Researcher: The target is a DinB superfamily protein from Chitinophaga.

Target sequence: MRQALLQEVNATGDTLQQLLTSFSDEQLNTIPFEGSWTAAQVADHICKAGDCSLLYGPVQATEREPGEKVPAVKSLFLNFDIKMTSPEQIRPDEGYHPREAVLKNTTAIWHKLTNAAGTLDLTEECTSFEVPGFGPFTRFEWISFITIHTQRHIHQLQRIYDTVTTAKA

Starting minibinder sequence: SNKYLKMFSKMSEKELEELYEEFKKLVDEGKMTKEDESRFFYMMVYLAKNGMNKLLKKVFKLFEKFLKKKYPKFYYFFAMMFHDPDN

The predicted pose of the binder on its target:
């Protein structure tokens, strides 16, 4: 359980780092099309969504399998036909994001996530937050959720990369 | 397996569309129970797992409306997590 999770976390982090490294500083901060976030804004969102603080909050024991909700999370988050356009009132930080800061921040967040996955009791449920209709997640499921959510945004970043690199022919 | 996923596996697409209309009424009237919320969430999971994307998009939009009404803080979290506009 732990080793398979660590392999997925590390593979996702490596893919994210390689993809972000492939952008130039200008490309990271280019709006690829009207209504879209820039690649830097997506990376900033990944970092904020990857915050591990819930993993260190209150927990409870459970008799359920620690990973039982992961297939449901994958079904929803890796279905690219369902997506939202954030209301204009919900906007990422519109400031310029230097490439060095983007890469540093994503590396730092992923290092914290990898450390949590390697050291915490993954079988315990985090009790400070739950999804309506779905209930609380174990630490295993929270780390899986962060990883799968990042995989969804890697798909978005690949589309952005294709757009900003072909537009600069 | 989850009891709702097992129940949905025995339903036709037409029956699932009727269930969508049931949820639409419950959301509009503000009468969703905790069990209804679980059924609704797992309906999305089932539709996603089975590639029923036309109905999934309808159910997903209704879930957004439900969250905005009853769980507004979670609605904004959910919107951020799924943000990926079409070009």
């Amino acid at each position: 359980m732990r080793q398979a999770l660590l392999q997925e976390v590390n593979a996702t982090g490596d893919t994210l780092q390689q993809l972000l490294t492939s952008f130039s500083d200008e490309q990271l901060n280019t709006i690829p099309f009207e209504g879209s976030w820039t690649a830097a804004q997506v990376a900033d969102h990944i970092c904020k969504a990857g915050d591990c603080s819930l993993l260190y909050g209150p927990v409870q024991a459970t008799e359920r399998e620690p990973g039982e909700k992961v297939p449901a999370v994958k079904s929803l988050f890796l279905n690219f036909d369902i997506k939202m356009t954030s209301p204009e009132q919900i906007r990422p930080d519109e400031g310029y994001h230097p490439r060095e800061a983007v890469l540093k921040n994503t590396t730092a967040i992923w290092h914290k996530l990898t450390n949590a996955a390697g050291t915490l009791d993954l079988t315990e449920e985090c009790t400070s937050f739950e999804v309506p209709g779905f209930g609380p997640f174990t630490r295993f499921e929270w780390i899986s959720f962060i990883t799968i959510h990042t995989q969804r945004h890697i798909h978005q970043l690949q589309r952005i990369y294709d757009t900003v690199t072909t537009a600069k022919a | 397996s989850n009891k709702y996923l097992k129940m949905f596996s025995k339903m036709s697409e037409k029956e699932l569309e009727e269930l969508y209309e049931e949820f639409k009424k419950l959301v509009d009237e503000g009468k969703m129970t905790k069990e209804d919320e679980s059924r609704f969430f797992y309906m999305m999971v089932y539709l996603a797992k089975n590639g029923m994307n036309k109905l999934l998009k309808k159910v997903f939009k209704l879930f957004e409306k439900f969250l905005k009404k009853k769980y507004p803080k979670f609605y904004y979290f959910f919107a951020m997590m799924f943000h990926d506009p079409d070009n």

Modeller: The structures and their effects on binding are all computed, with no experimental test behind them.

Researcher: The first trial is Y42W. Binder Tyr42, in helix 3, rests against target Phe134. Does the substitution weaken binding?

Modeller: No, predicted binding looks unaffected. Tryptophan keeps that contact and reaches target Ala72, while binder Phe41 and Phe77 lose touch with target Val131 and Phe129, respectively. Gains and losses may cancel. The starting design remains the parent sequence.

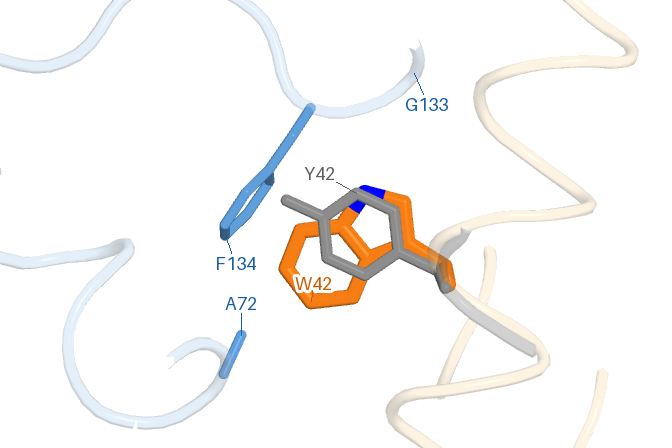
Y42W beside target Ala72, Gly133 and Phe134, with the old side chain gray, the new one orange and target residues blue. These views use one predicted model apiece and draw its polar contacts as dashes; a bond that most other predictions lack is treated as absent in the text.

Researcher: Binder His83, in the tail after helix 5, hydrogen-bonds to target Trp37 and Ser86. In which direction does H83Q move binding?

Modeller: No real shift is predicted. Glutamine gives up those bonds but lies against target Trp37 and Ile90, and its backbone bonds to target Gln156, which may compensate.

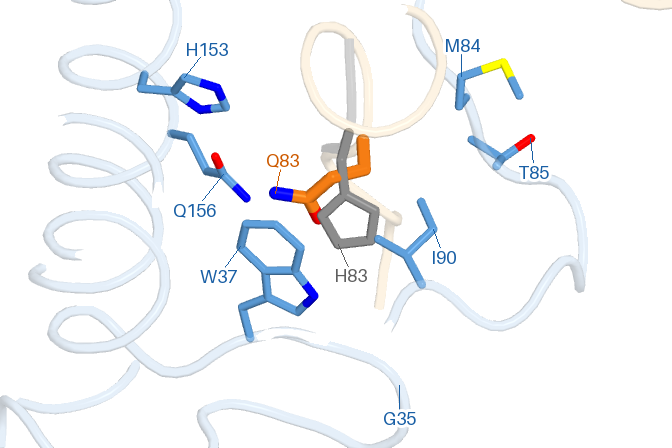
H83Q with target Trp37, Ile90 and Gln156.

Researcher: Binder Phe82, at the end of helix 5, sits among target Leu76, Phe77, Ile82, Met84 and Arg152. Would F82I hurt the binder's grip?

Modeller: Yes, it is expected to weaken binding. Isoleucine preserves the backbone hydrogen bond with target Met84 but no longer reaches target Leu76 or Ile82. A shorter, branched side chain probably fills this largely hydrophobic pocket less well.

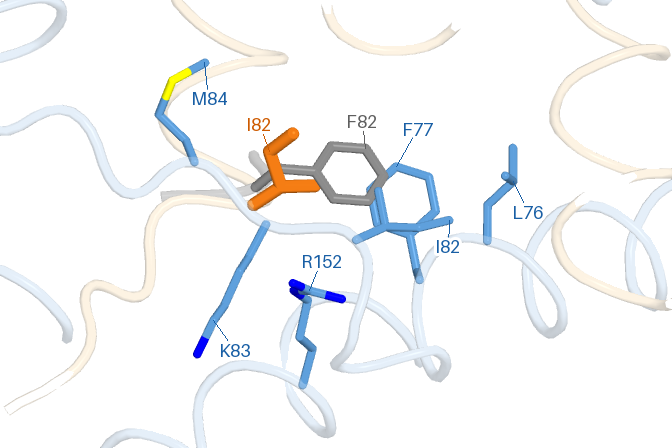
F82I among target Leu76, Phe77, Ile82, Met84 and Arg152.

Researcher: F82P replaces the same ring with proline. Is binding increased, decreased or unchanged?

Modeller: Decreased, by prediction. Proline only grazes the pocket, the backbone bond with target Met84 disappears, and binder Asp84 loses its salt bridge to target Arg159. Proline's small size and constrained backbone likely both contribute.

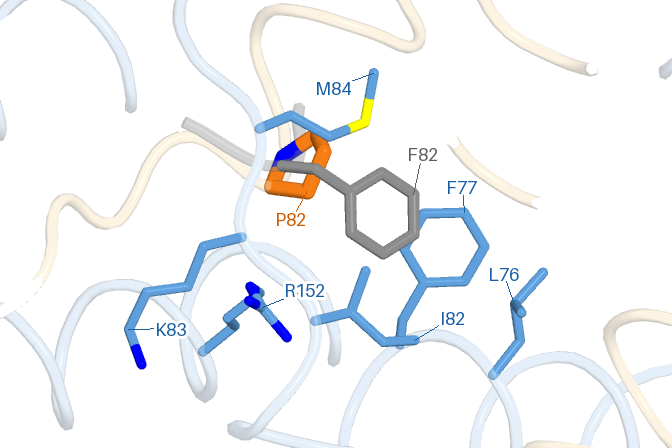
F82P with target Ile82, Lys83, Met84 and Arg152.

Researcher: Binder Ala48, in helix 3, touches target Ser75. Suppose A48W were present. Would this be a poorer binder?

Modeller: Yes, a far poorer one in the prediction. The variant cannot be placed reliably on the target, so its contacts are unknown. Tryptophan may simply be too large for a spot so close to the target's helix.

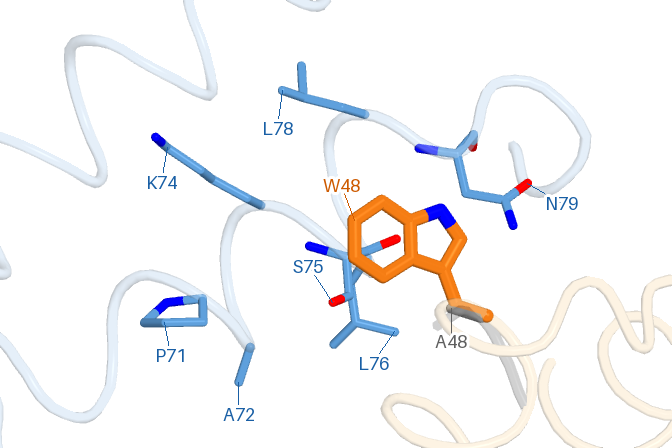
A48W laid onto the parent sequence's pose, near target Ala72, Ser75, Leu76 and Asn79.

Researcher: Binder Glu37, also in helix 3, only brushes target Gly133. Is E37M an upgrade over the parent sequence?

Modeller: No, it is a predicted downgrade. Methionine makes equally little contact, and some packing is lost elsewhere, including binder Phe41 against target Gly133. Glutamate may help indirectly, but its own contacts do not explain the result.

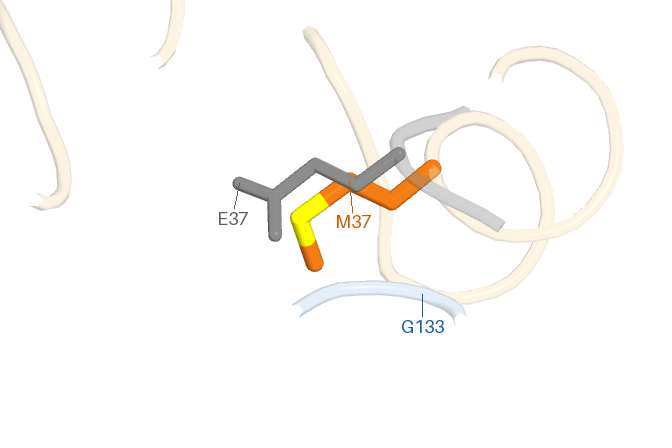
E37M beside target Gly133.

Researcher: Back at binder Ala48, next to target Ser75, does A48L weaken binding?

Modeller: Yes, predicted binding falls sharply. Leucine reaches target Leu76, Asn79 and Phe80, but binder Val45 leaves target Ala72 and binder Asn53 loses its hydrogen bond to target Asn79. Together with the tryptophan result, this suggests that bulk here disturbs how the helices meet.

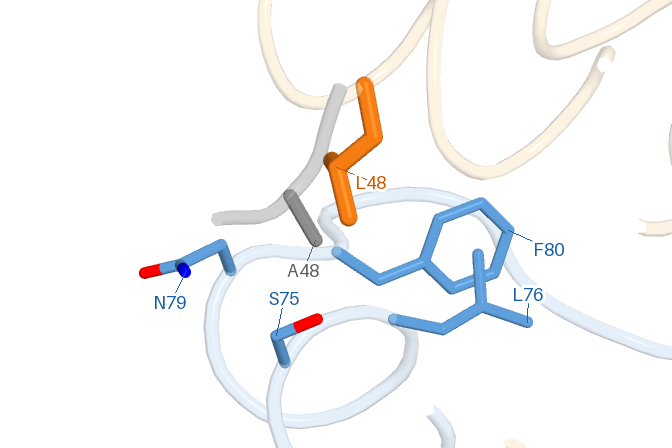
A48L with target Ser75, Leu76, Asn79 and Phe80.

Researcher: F82D puts an acid where the binder's ring meets target Phe77, Met84 and Arg152. Which way does binding go?

Modeller: Downward: modelled binding deteriorates. Aspartate forms a salt bridge with target Arg152 but gives up the hydrophobic contacts and the backbone bond. As with isoleucine and proline, the likely problem is the missing ring.

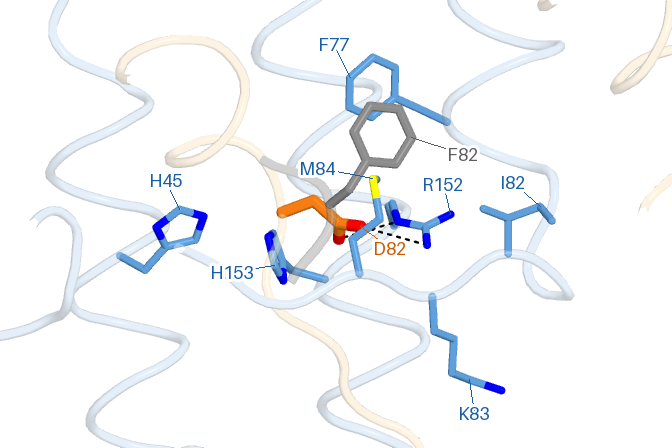
F82D among target Phe77, Ile82, Met84 and Arg152.

Researcher: Binder Tyr71, in the loop before helix 5, lies against target Pro132. Would Y71F hurt the grip?

Modeller: No, binding is expected to hold steady. Phenylalanine meets the same proline, suggesting that the ring supplies the contact and the hydroxyl is dispensable.

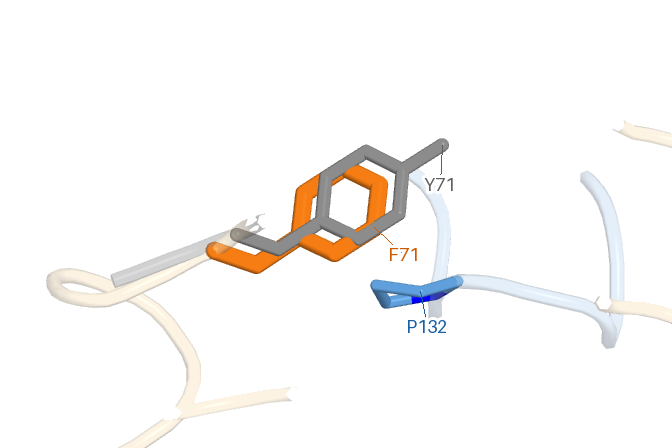
Y71F beside target Pro132.

Researcher: Binder Phe60, in helix 4, contacts target Ile82 and Met84. How would you classify the effect of F60H on binding?

Modeller: Essentially unchanged in the prediction. Histidine touches the same residues, so a smaller, more polar ring seems adequate against this target loop.

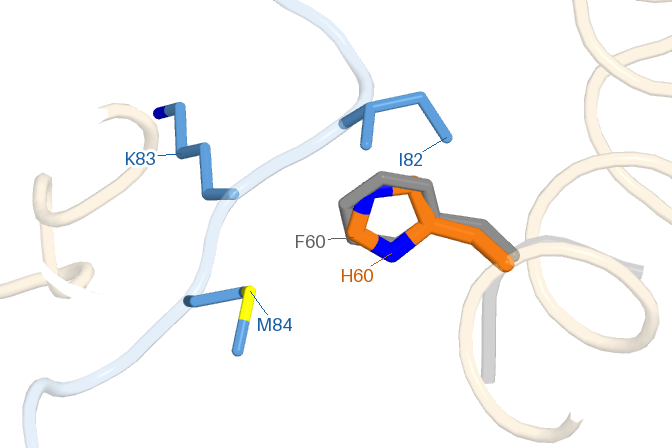
F60H with target Ile82, Lys83 and Met84.

Researcher: Suppose E37S shortened binder Glu37, with its glancing approach to target Gly133. Would the binder be poorer?

Modeller: Yes, it is predicted to be much poorer. Serine hardly meets the target, and binder Phe41 again loses target Gly133. Both replacements remove a negative charge, and serine also favors helices less than methionine does. That could matter, though the contacts do not account for so large a drop.

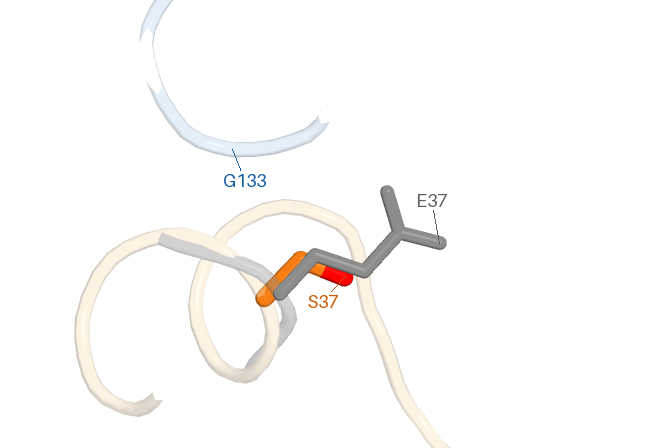
E37S beside target Gly133.

Researcher: Binder Tyr76, in helix 5, leans on target Ile90. Is Y76E an upgrade?

Modeller: Yes, a predicted upgrade, and it joins the parent sequence. Glutamate still touches target Ile90 and forms no new salt bridge. Binder Pro85 gains target Phe33, but that also happens in neutral trials, so the contacts leave the improvement unexplained.

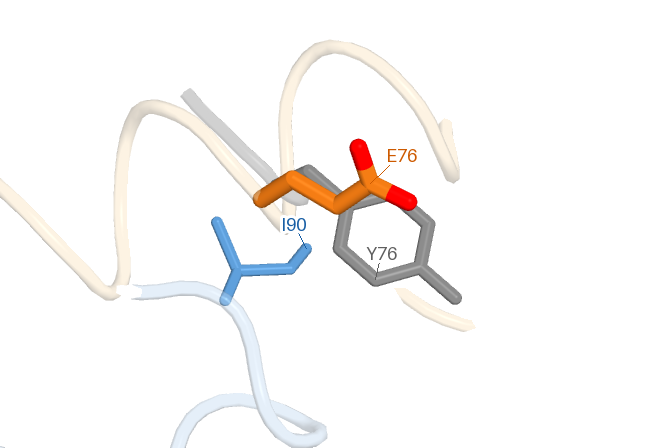
Y76E beside target Ile90.

Researcher: In this new parent sequence, binder Glu64 in helix 4 contacts target Met84. Does E64A weaken binding?

Modeller: No, it strengthens predicted binding and is carried forward. Alanine keeps the contact, while binder Tyr75 gains target Ile90 and binder Met80 gains target Arg91. A small, nonpolar, helix-favoring residue may suit the target's methionine better than an acid does.

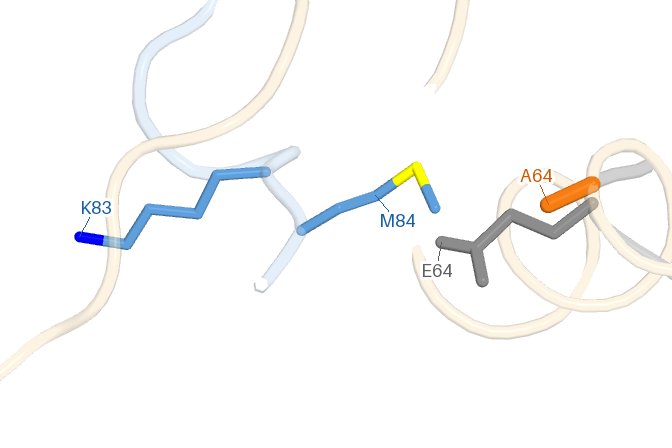
E64A with target Lys83 and Met84.

Researcher: Binder Phe41, in helix 3, touches target Leu76, Gly133 and Phe134. In which direction does adding F41L move binding?

Modeller: Upward: computed binding improves, and the parent sequence takes this substitution too. Leucine keeps the same partners, while binder Tyr42 reaches target Ala72 and binder Phe74 regains target Val131. The smaller hydrophobic side chain may let its neighbors settle closer.

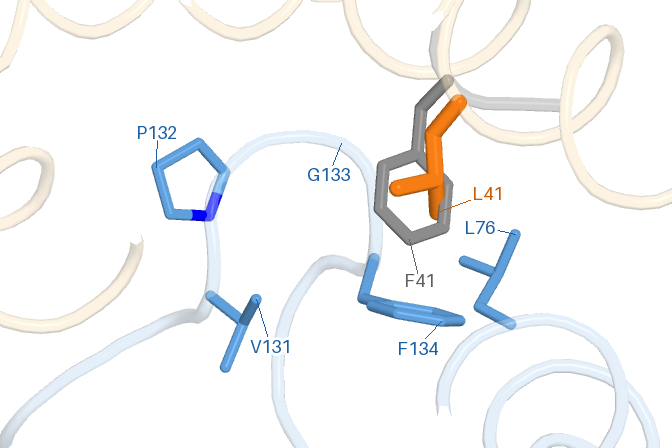
F41L among target Leu76, Val131, Gly133 and Phe134.

Researcher: Binder His83 now hydrogen-bonds to target Trp37 and the backbone of target Ser86, and touches target Thr85. Would H83Y hurt the grip?

Modeller: No, predicted binding holds steady, and the substitution is not kept. Tyrosine bonds instead to the backbone of target Gly35 and extends its packing to target Met84, Pro87 and Ile90. Binder Tyr75 and Glu76 lose that isoleucine, so the larger ring may just redistribute contact.

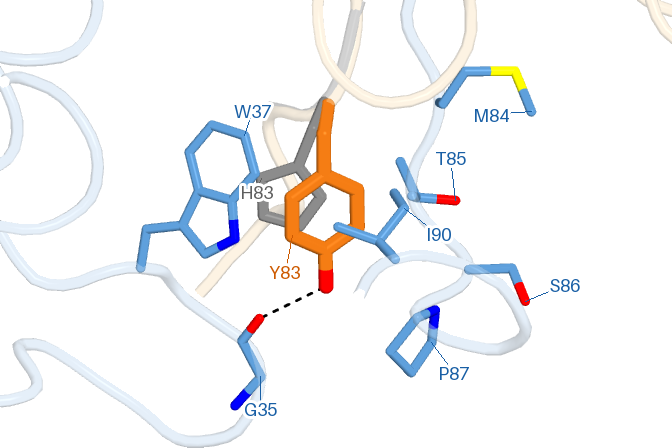
H83Y with target Gly35, Trp37, Ser86, Pro87 and Ile90.

Researcher: Binder Asp84, in the tail, touches target Lys83, pairs its backbone with target Met84 and forms a salt bridge with target Arg159. With D84R, is binding increased, decreased or unchanged?

Modeller: Greatly decreased, by prediction. Arginine finds a hydrogen bond to the backbone of target Phe80, but the salt bridge and backbone pairing are gone. Its positive charge sits near target Lys83 and Arg159, where repulsion is likely.

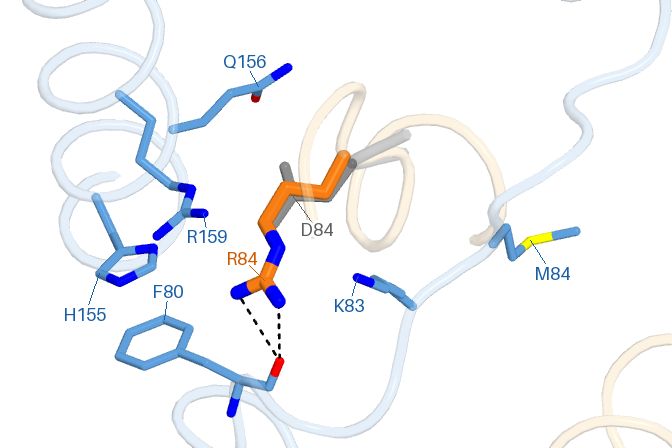
D84R with target Phe80, Lys83, Met84 and Arg159.

Researcher: Which design comes out best overall?

Modeller: The one carrying Y76E, E64A and F41L. It is predicted to bind far better than the start, and its interface is modelled with confidence.

Final sequence: SNKYLKMFSKMSEKELEELYEEFKKLVDEGKMTKEDESRFLYMMVYLAKNGMNKLLKKVFKLFAKFLKKKYPKFYEFFAMMFHDPDN

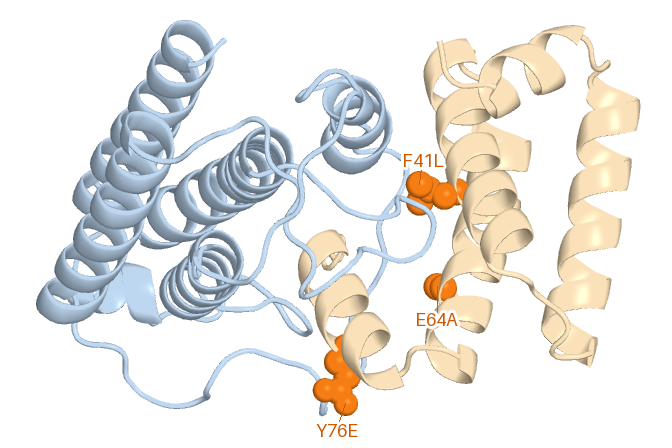
The whole final complex, with the target pale blue, the binder pale orange and side chains that differ from the start as orange spheres.

Researcher: What does this target want from a binder?

Modeller: The predictions favor a hydrophobic helix 5 followed by an acidic tail. Binder Met81 meets target Phe77, Phe145 and His149, and binder Phe82 fills the neighboring pocket better than isoleucine, proline or aspartate. The backbones of binder Phe82 and Asp84 pair with target Met84, while binder Asp84 and Asp86 complement the positive patch formed by target Lys83 and Arg159.

Elsewhere on the binder, they favor leucine over phenylalanine at 41, alanine at 48 and 64, and glutamate at 37 and 76, though neither glutamate's benefit is clear from its contacts. Positions 42, 60 and 71 accept the alternative rings tried, and 83 accepts glutamine or tyrosine, all without gain. The predictions argue against bulk at 48, losing the ring at 82, removing the acid at 37 and placing a positive charge at 84.